The binder covered a mostly helical surface on its target, a RidA family protein from Gammaproteobacteria. Two target helices offered a patch of alanines and larger hydrophobic side chains, bordered by glutamates and loops. The binder was a helical minibinder of 79 residues.

Target sequence: MKLVTAEQLPVPGGHYSHGVMAGKLLFISGQLPFPPDAQEFPDGIEAQVIQAMANVEAVLQAAGASLSHLVSVQIYIVDVADWSVVNLAYSTLMGSHRPARVIIPCGPLHYGALVEISAVAEL

Starting binder sequence: MRRAADLTPRQRRALELLRDYREGRGDETLFELWREYPLDDILAAIEVLAEEEKNTSFARVLKAMYRLTKARAERAAAR

This is the structural model for those sequences.
């Protein structure tokens, strides 16, 4: 088991790593939509999905991978009414790459985030 | 404000590629495309497509992508 750290992401604020390699699988901890070196989320659900996915990519890049290596994506949203917009932003980024995925309405997320995204990749 | 008529032929090609992404058809993930395609062309195409898609969720997605792409380009240029 090997820990993966993406330098441009905030130091984890709790007891977790940005990612963990187990064999060929990279497990990516939930990403909140913080831009690099920023303490604020971008405005709106569309921008937050894009930024959260960019943060997932940062962890992938630290392990020598890309979004095309994703095999499972878990998308947590505060408000089910955002489902269609979240799906649109996500599918636009992913193109024809269609890993396993869930979009789950949840309760409030930390710091007032609208979305949090965790994932698994195969290298 | 850019319009499609203001684009070079290469930039219009980038615009057409982005339209495939709206439909979930791009061969690469969009972030991968940005690393291999001329970035200035993709930015010009994003700006035009966002303007064409006024008052839609897709326009807001494109504006978010534009801001992120531009910030990445500015950080890369600062090195």
């Amino acid at each position: 088991m090997k820990l993966v750290t993406a330098e441009q992401l905030p130091v984890p604020g709790g007891h977790y790593s940005h990612g963990v390699m187990a064999g060929k699988l990279l497990f990516i901890s939930g990403q909140l939509p913080f831009p690099p070196d920023a303490q604020e989320f971008p405005d709106g659900i569309e921008a937050q999905v894009i930024q959260a996915m960019a943060n997932v990519e940062a962890v992938l890049q630290a392990a020598g991978a890309s979004l095309s290596h994703l095999v499972s994506v878990q998308i947590y949203i505060v408000d089910v009414a955002d489902w269609s917009v979240v799906n649109l932003a996500y599918s636009t980024l992913m193109g024809s790459h269609r890993p396993a995925r869930v979009i789950i309405p949840c309760g409030p997320l930390h710091y007032g985030a609208l979305v949090e995204i965790s994932a698994v990749a195969e290298l | 404000m850019r319009r499609a008529a203001d684009l070079t032929p290469r930039q219009r090609r980038a615009l057409e590629l982005l339209r495939d992404y709206r439909e979930g058809r791009g061969d690469e993930t969009l972030f991968e495309l940005w690393r291999e395609y001329p970035l200035d062309d993709i930015l010009a195409a994003i700006e035009v497509l966002a303007e064409e898609e006024k008052n839609t969720s897709f326009a807001r997605v494109l504006k978010a992508m534009y801001r992120l792409t531009k910030a990445r380009a500015e950080r890369a240029a600062a090195r």

All structures and outcomes here were computed, and no affinity was measured. Each variant carried mutations in the binder and was compared with the reference, the best design up to that point, beginning with the starting sequence.

## T29I and L68Q

The T29I, L68Q variant was predicted to bind far worse. Binder Thr29, in a loop, had rested against target Leu67, and binder Leu68, on helix 4, against target Ile50 and Gln51. The variant could not be placed reliably on the target. A polar amide may have suited Ile50 poorly, but either mutation could have been responsible.

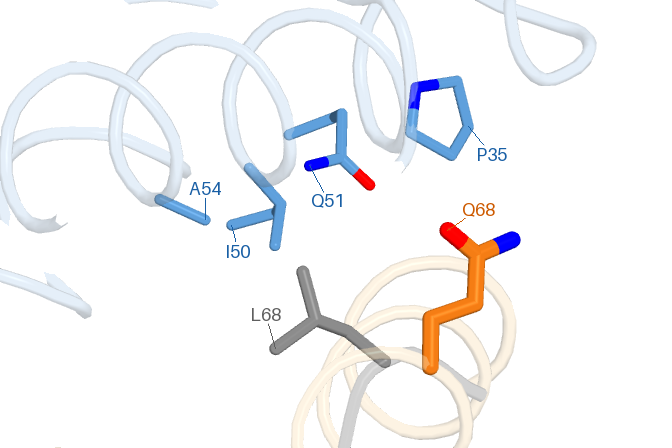
L68Q laid onto the reference pose near target Pro35, Ile50, Gln51 and Ala54, with the old side chain gray, the new one orange and target residues blue. Here and below, any dashes link polar atoms that lie close in one sampled model; some don't hold up in repeat predictions, and the text doesn't count them.

## T29A and M65L

For T29A with M65L, the computed call was far worse, with no dependable binding mode. Binder Met65 had reached from helix 4 to target Ile50, Thr92 and Leu93. Branched leucine may have fitted that space less well than flexible methionine, although alanine also shortened the side chain facing target Leu67.

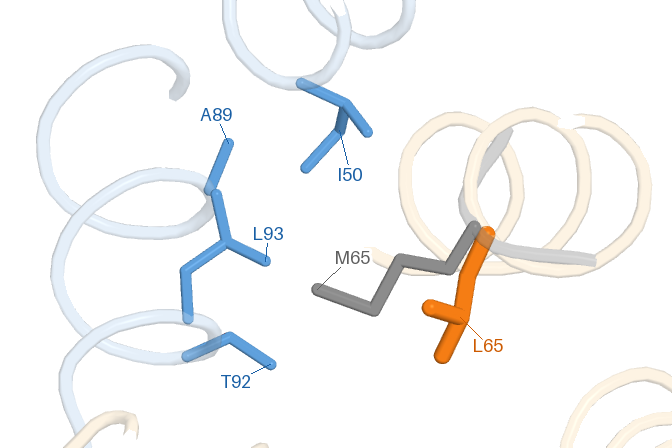
M65L laid onto the reference pose among target Ile50, Ala89, Thr92 and Leu93.

## G24E and A73R

Incorporating G24E and A73R was expected to reduce affinity sharply. Binder Gly24 had only grazed target Gly95, Ser96 and Arg98, and binder Ala73, on helix 4, had no consistent partner. Those contacts did not explain why no convincing complex emerged. Perhaps the loop needed glycine's backbone freedom.

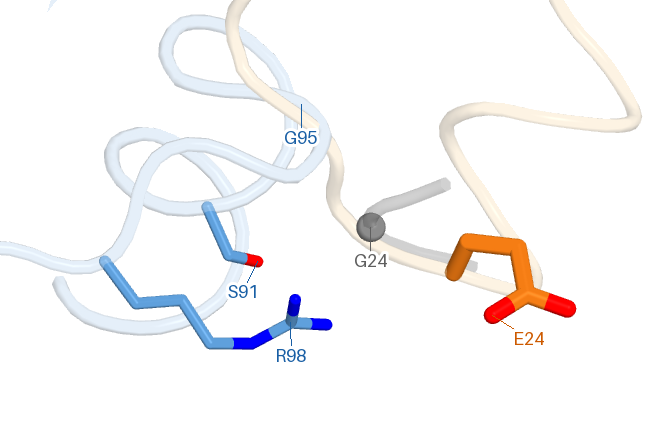
G24E laid onto the reference pose near target Ser91, Gly95 and Arg98.

## F31L

The predicted effect of F31L on binding was strongly unfavorable. From helix 2, binder Phe31 had spanned target Met53, Ala54, Glu57, Leu67 and Leu93. Leucine kept the position hydrophobic, yet the binder's placement became uncertain, suggesting that this patch needed the breadth of an aromatic ring.

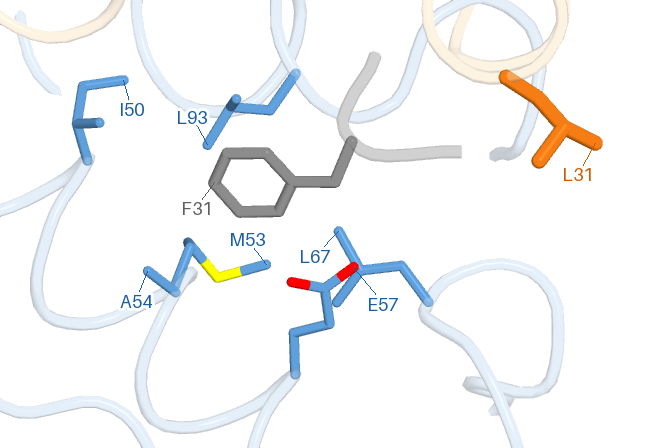
F31L laid onto the reference pose among target Ile50, Met53, Ala54, Glu57, Leu67 and Leu93.

## R60E

With R60E, the binder was modelled as binding much more loosely. Its Arg60, on helix 4, had lain against target Glu46 and formed a salt bridge with it. The variant had no reliable pose, plausibly because the charge reversal set two carboxylates side by side.

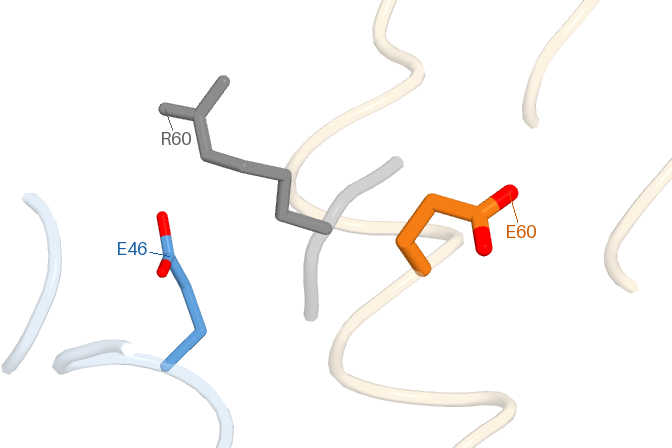
R60E laid onto the reference pose beside target Glu46.

## V61E

V61E left a binder predicted to be far looser than the reference. Binder Val61, on helix 4, had nestled against target Glu46, Leu88 and Ala89. No trustworthy complex was obtained with glutamate, which would probably have had to bury its charge next to an acidic residue.

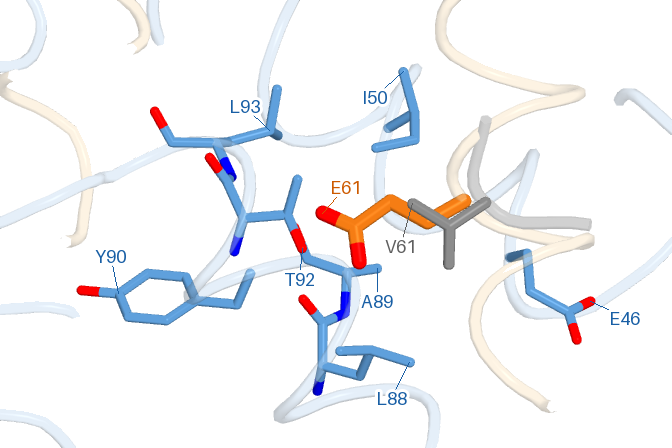
V61E laid onto the reference pose, with target residues including Glu46, Ile50, Leu88 and Ala89.

## Y21T

The Y21T variant was predicted to bind far worse. Binder Tyr21, on helix 1, had leaned on target Thr92 and Gly95, where a target helix gave way to a loop. The variant's position was unresolved. Short, beta-branched threonine may have failed to reach across, or may have unsettled its own helix.

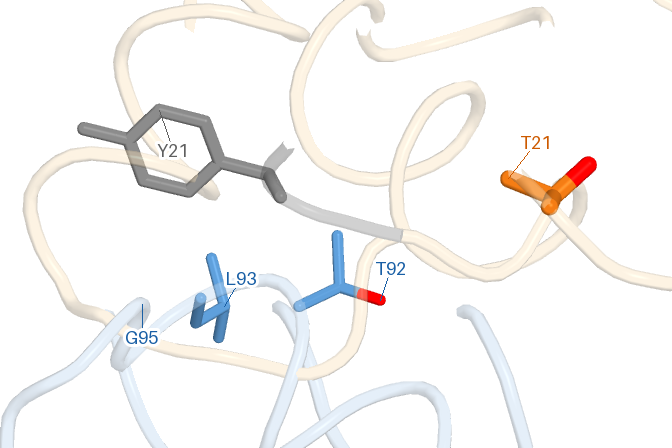
Y21T laid onto the reference pose near target Thr92, Leu93 and Gly95.

## F31E and V61A

For F31E with V61A, the computed call was far worse, and the docking was unreliable. Glutamate replaced the ring that had covered target Met53, Leu67 and Leu93, while alanine offered less bulk to target Leu88 and Ala89. Both plausibly cost hydrophobic packing, in unknown shares.

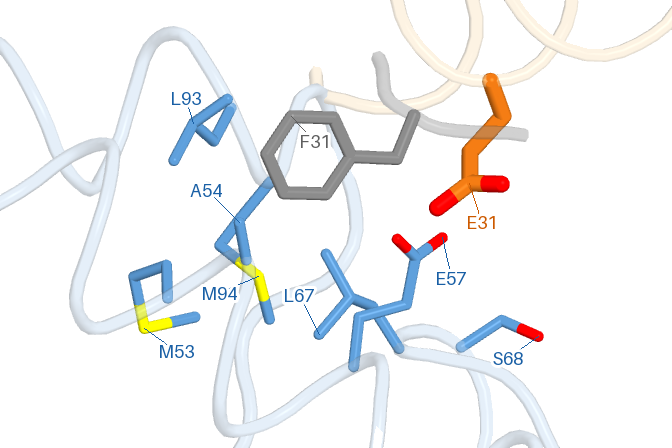
F31E laid onto the reference pose, with target residues including Met53, Glu57, Leu67 and Leu93.

## S57I

Incorporating S57I was expected to boost affinity. Binder Ser57, early in helix 4, had scarcely reached target Leu88, whereas isoleucine packed against target Ser84, Val85 and Leu88. The added nonpolar contact apparently outweighed binder Val61 losing touch with that same leucine. This variant became the reference.

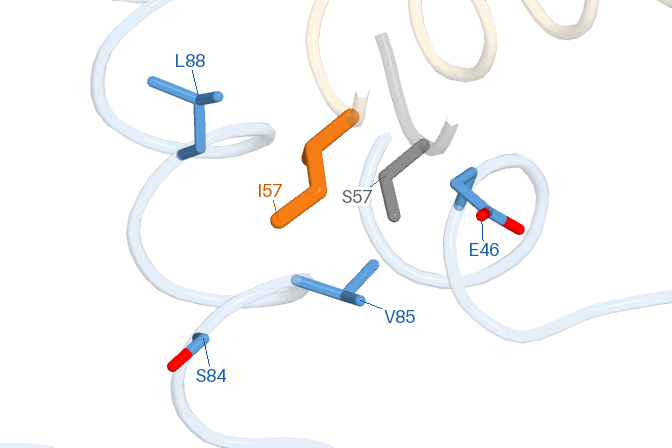
S57I beside target Glu46, Ser84, Val85 and Leu88.

## E28Q and F31N

The predicted effect of E28Q with F31N was strongly unfavorable, leaving no credible pose. Binder Glu28, in a loop, had merely brushed target Gly95, while binder Phe31 had covered its broad patch, which in this reference included target Ile50. Exchanging the ring for a small amide seemed the likelier cause, though the pair did not isolate it.

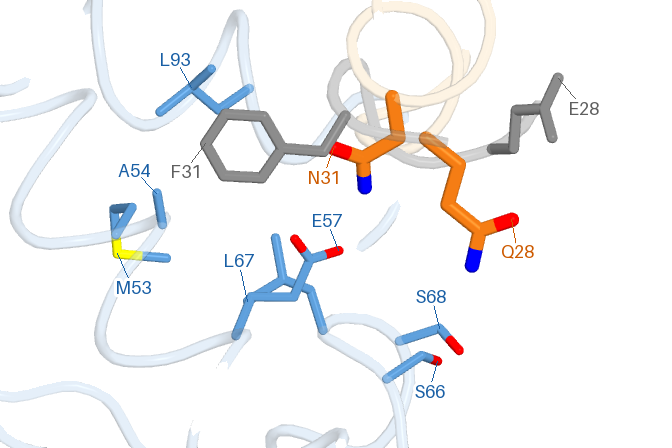
F31N and E28Q laid onto the reference pose, with target residues including Met53, Glu57, Leu67 and Leu93.

## V61M

With V61M, the binder was modelled as binding much more loosely. Valine had contacted target Ala89 and Thr92, and methionine added target Glu46 and Ile50. Elsewhere, gains included a hydrogen bond from binder Glu32 to target Ser66. However, binder Phe58 left target Thr92, binder Leu68 left target Pro42, and binder Arg67 lost its hydrogen bond to the backbone of target Asp43. The longer side chain may have nudged helix 4 out of its seat.

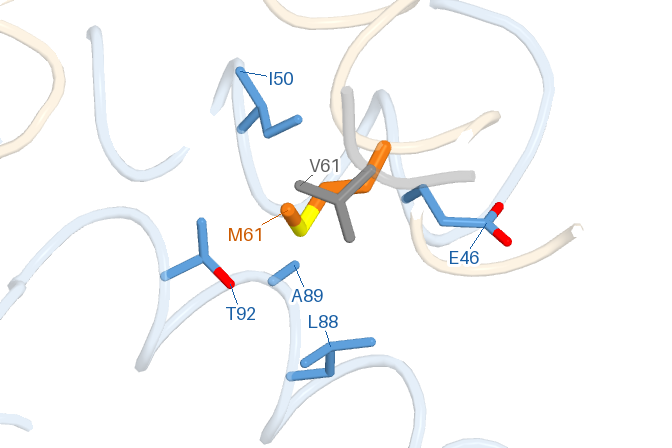
V61M among target Glu46, Ile50, Leu88, Ala89 and Thr92.

## Y21Q and R25E

Y21Q with R25E gave a binder predicted to be tighter than the reference. Binder Gln21 kept tyrosine's packing against target Thr92 but not Gly95. In the adjoining loop, binder Arg25 had skimmed target Ser96, and glutamate also came just within reach of target Gly95 and Arg98, possibly a better charge match.

Binder Thr29 moved from target Leu67 to Leu93 and hydrogen-bonded to its backbone, while binder Leu30 lost its own backbone bond there. Neither mutation could be credited alone, and both were carried forward.

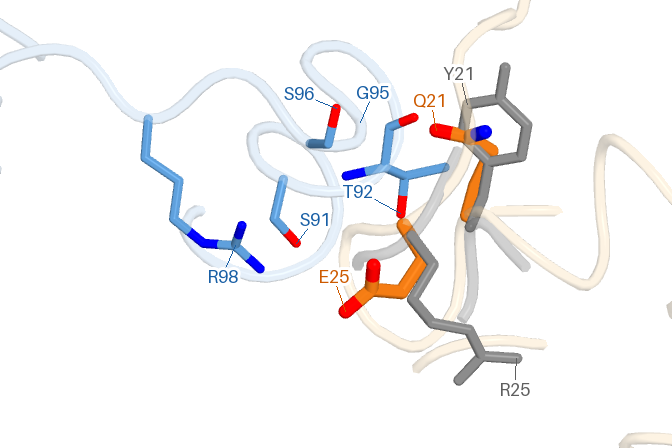
Y21Q and R25E near target Ser91, Thr92, Gly95, Ser96 and Arg98.

## A4R

The A4R variant was predicted to bind far worse. Binder Ala4 sat in a loop near the amino terminus with no lasting target contact, yet with arginine the binder could not be positioned confidently. The contacts offered no explanation.

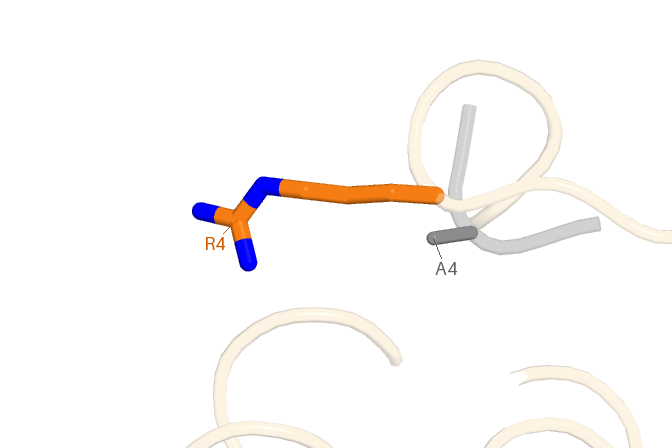
A4R laid onto the reference pose, with no target residue close enough to be drawn.

## N55D and I57P

For N55D with I57P, the computed call was worse. Binder position 55, in a loop, had no steady partner before or after. Binder Ile57 had packed against target Val85 and Leu88, which proline only grazed. Binder Gln21 gained hydrogen bonds to the backbone of target Thr92 and Leu93, binder Thr29 returned from target Leu93 to Leu67, and binder Leu68 lost target Pro42. These mixed changes did not single out either mutation.

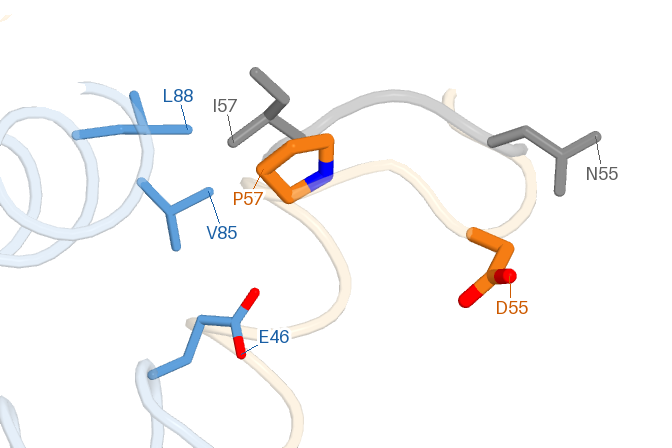
I57P and N55D with target Glu46, Val85 and Leu88.

## A4R and I57P

Incorporating A4R and I57P was expected to boost affinity. Binder Arg4 made no steady contact, and proline traded isoleucine's packing for a light touch on target Leu88. Again binder Gln21 bonded to the backbone of target Thr92 and Leu93, and binder Thr29 returned to target Leu67, while binder Phe58 eased off target Leu88.

Proline is often tolerated near the start of a helix and may have adjusted how helix 4 sat. Still, similar contacts had appeared in the preceding variant, and A4R alone had fared badly, so the gain remained largely unexplained. Both mutations entered the reference.

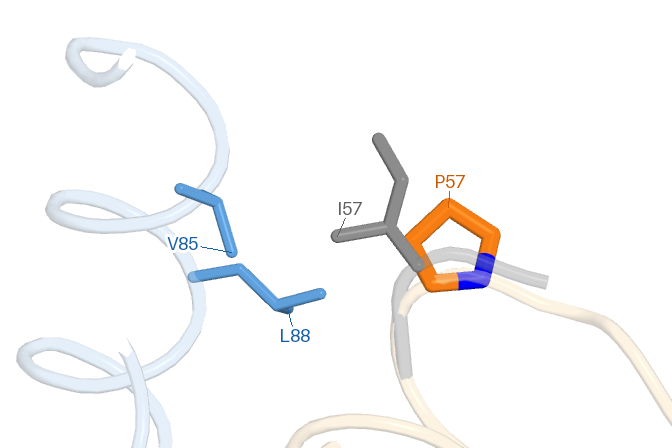
I57P beside target Val85 and Leu88.

## Q21M

The predicted effect of Q21M on binding was unfavorable. Methionine lay against target Thr92 but could not reproduce glutamine's hydrogen bonds to the backbone of that residue and Leu93. Binder Gly26 also lost its bonds to target Ser96, and binder Phe31 lost target Ile50. The amide may therefore have steadied this whole edge of the interface.

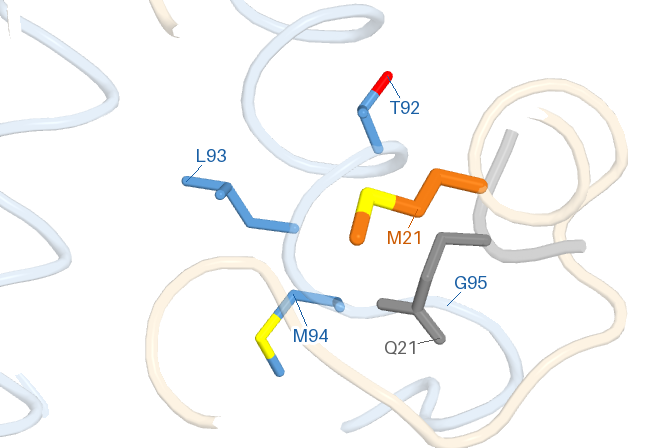
Q21M near target Thr92, Leu93, Met94 and Gly95.

## I42V and P57E

With I42V and P57E, the binder was modelled as binding much more loosely, without a well-defined pose. Binder Ile42, on helix 3, had no regular target contact, and binder Pro57 had just reached target Leu88. A charge may have been unwelcome beside that leucine, or valine may have loosened the binder's own packing.

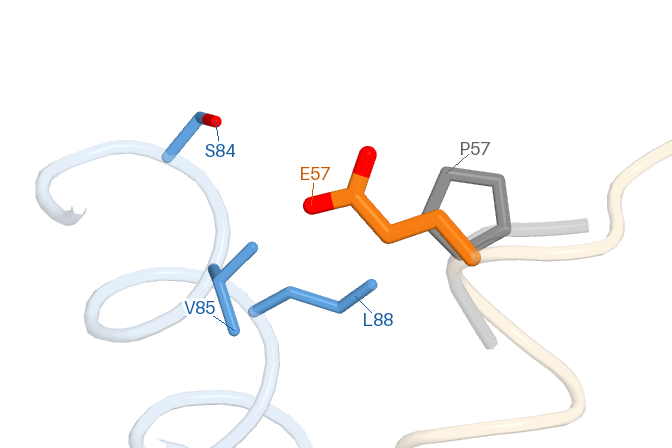
P57E near target Ser84, Val85 and Leu88.

## F58H and R60V

F58H with R60V left a binder predicted to be far looser than the reference. On helix 4, histidine packed against target Leu88 and Thr92, which phenylalanine had only brushed. Valine still touched target Glu46 but lacked arginine's complementary charge. Hydrogen bonds from binder Gln21 to target Thr92 and from binder Gly26 to target Ser96 disappeared, suggesting that the pair disturbed the fit well beyond the mutated positions.

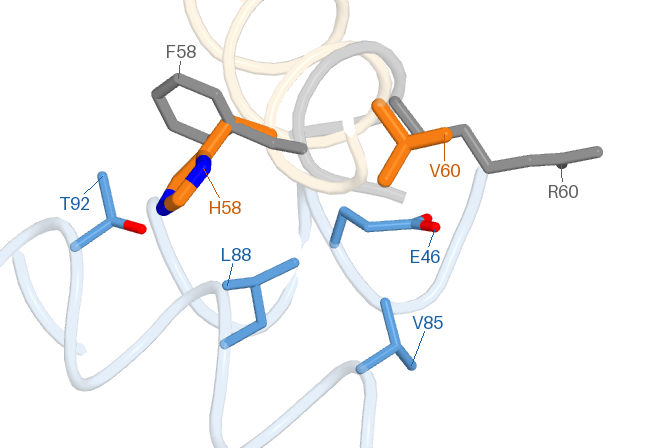
R60V and F58H near target Glu46, Val85, Leu88 and Thr92.

## Q21M and F31M

The Q21M, F31M variant was predicted to bind far worse and could not be docked with confidence. It gave up both glutamine's bonds to the backbone of target Thr92 and Leu93 and the ring covering the patch around target Met53. Q21M alone had cost less, which suggested that methionine was also a poor substitute for binder Phe31.

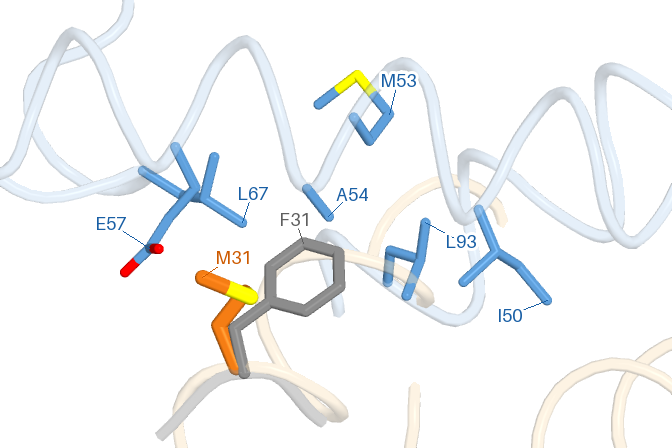
F31M laid onto the reference pose among target Ile50, Met53, Ala54, Glu57, Leu67 and Leu93.

## The final design

The best design was the variant that added A4R and I57P. Relative to the start it carried A4R, Y21Q, R25E and S57P, and it ranked far better, with a confidently predicted interface.

Final binder sequence: MRRRADLTPRQRRALELLRDQREGEGDETLFELWREYPLDDILAAIEVLAEEEKNTPFARVLKAMYRLTKARAERAAAR

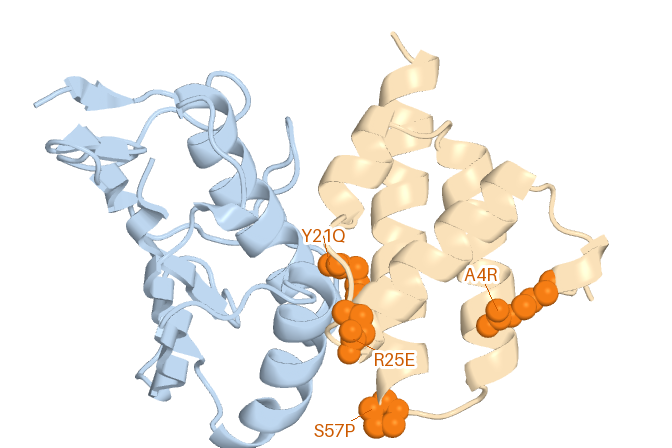
The whole final complex, with the target pale blue, the binder pale orange and side chains that differ from the start as orange spheres.

## What the target wanted

The predictions favored a hydrophobic center built on binder Phe31, spread over target Ile50, Met53, Ala54, Leu67 and Leu93, and a compact Val61 against target Leu88 and Ala89. Binder Leu30, Ala64, Met65 and Leu68 completed the nonpolar face, though none was tested alone.

Around the rim, they favored binder Arg60 beside target Glu46, while the untested binder Arg35 paired with target Glu57. Binder position 21 did best with glutamine, able to reach and hydrogen-bond to the target backbone, near the bonds between binder Gly26 and target Ser96. At binder position 57, isoleucine improved on serine, whereas the outcome with proline depended on the accompanying mutation.

The changes to avoid in the binder, by these predictions, were losing the ring at 31, adding charge or length at 61, reversing the charge at 60, and placing threonine or methionine at 21. Binder Arg4 was favored only together with Pro57.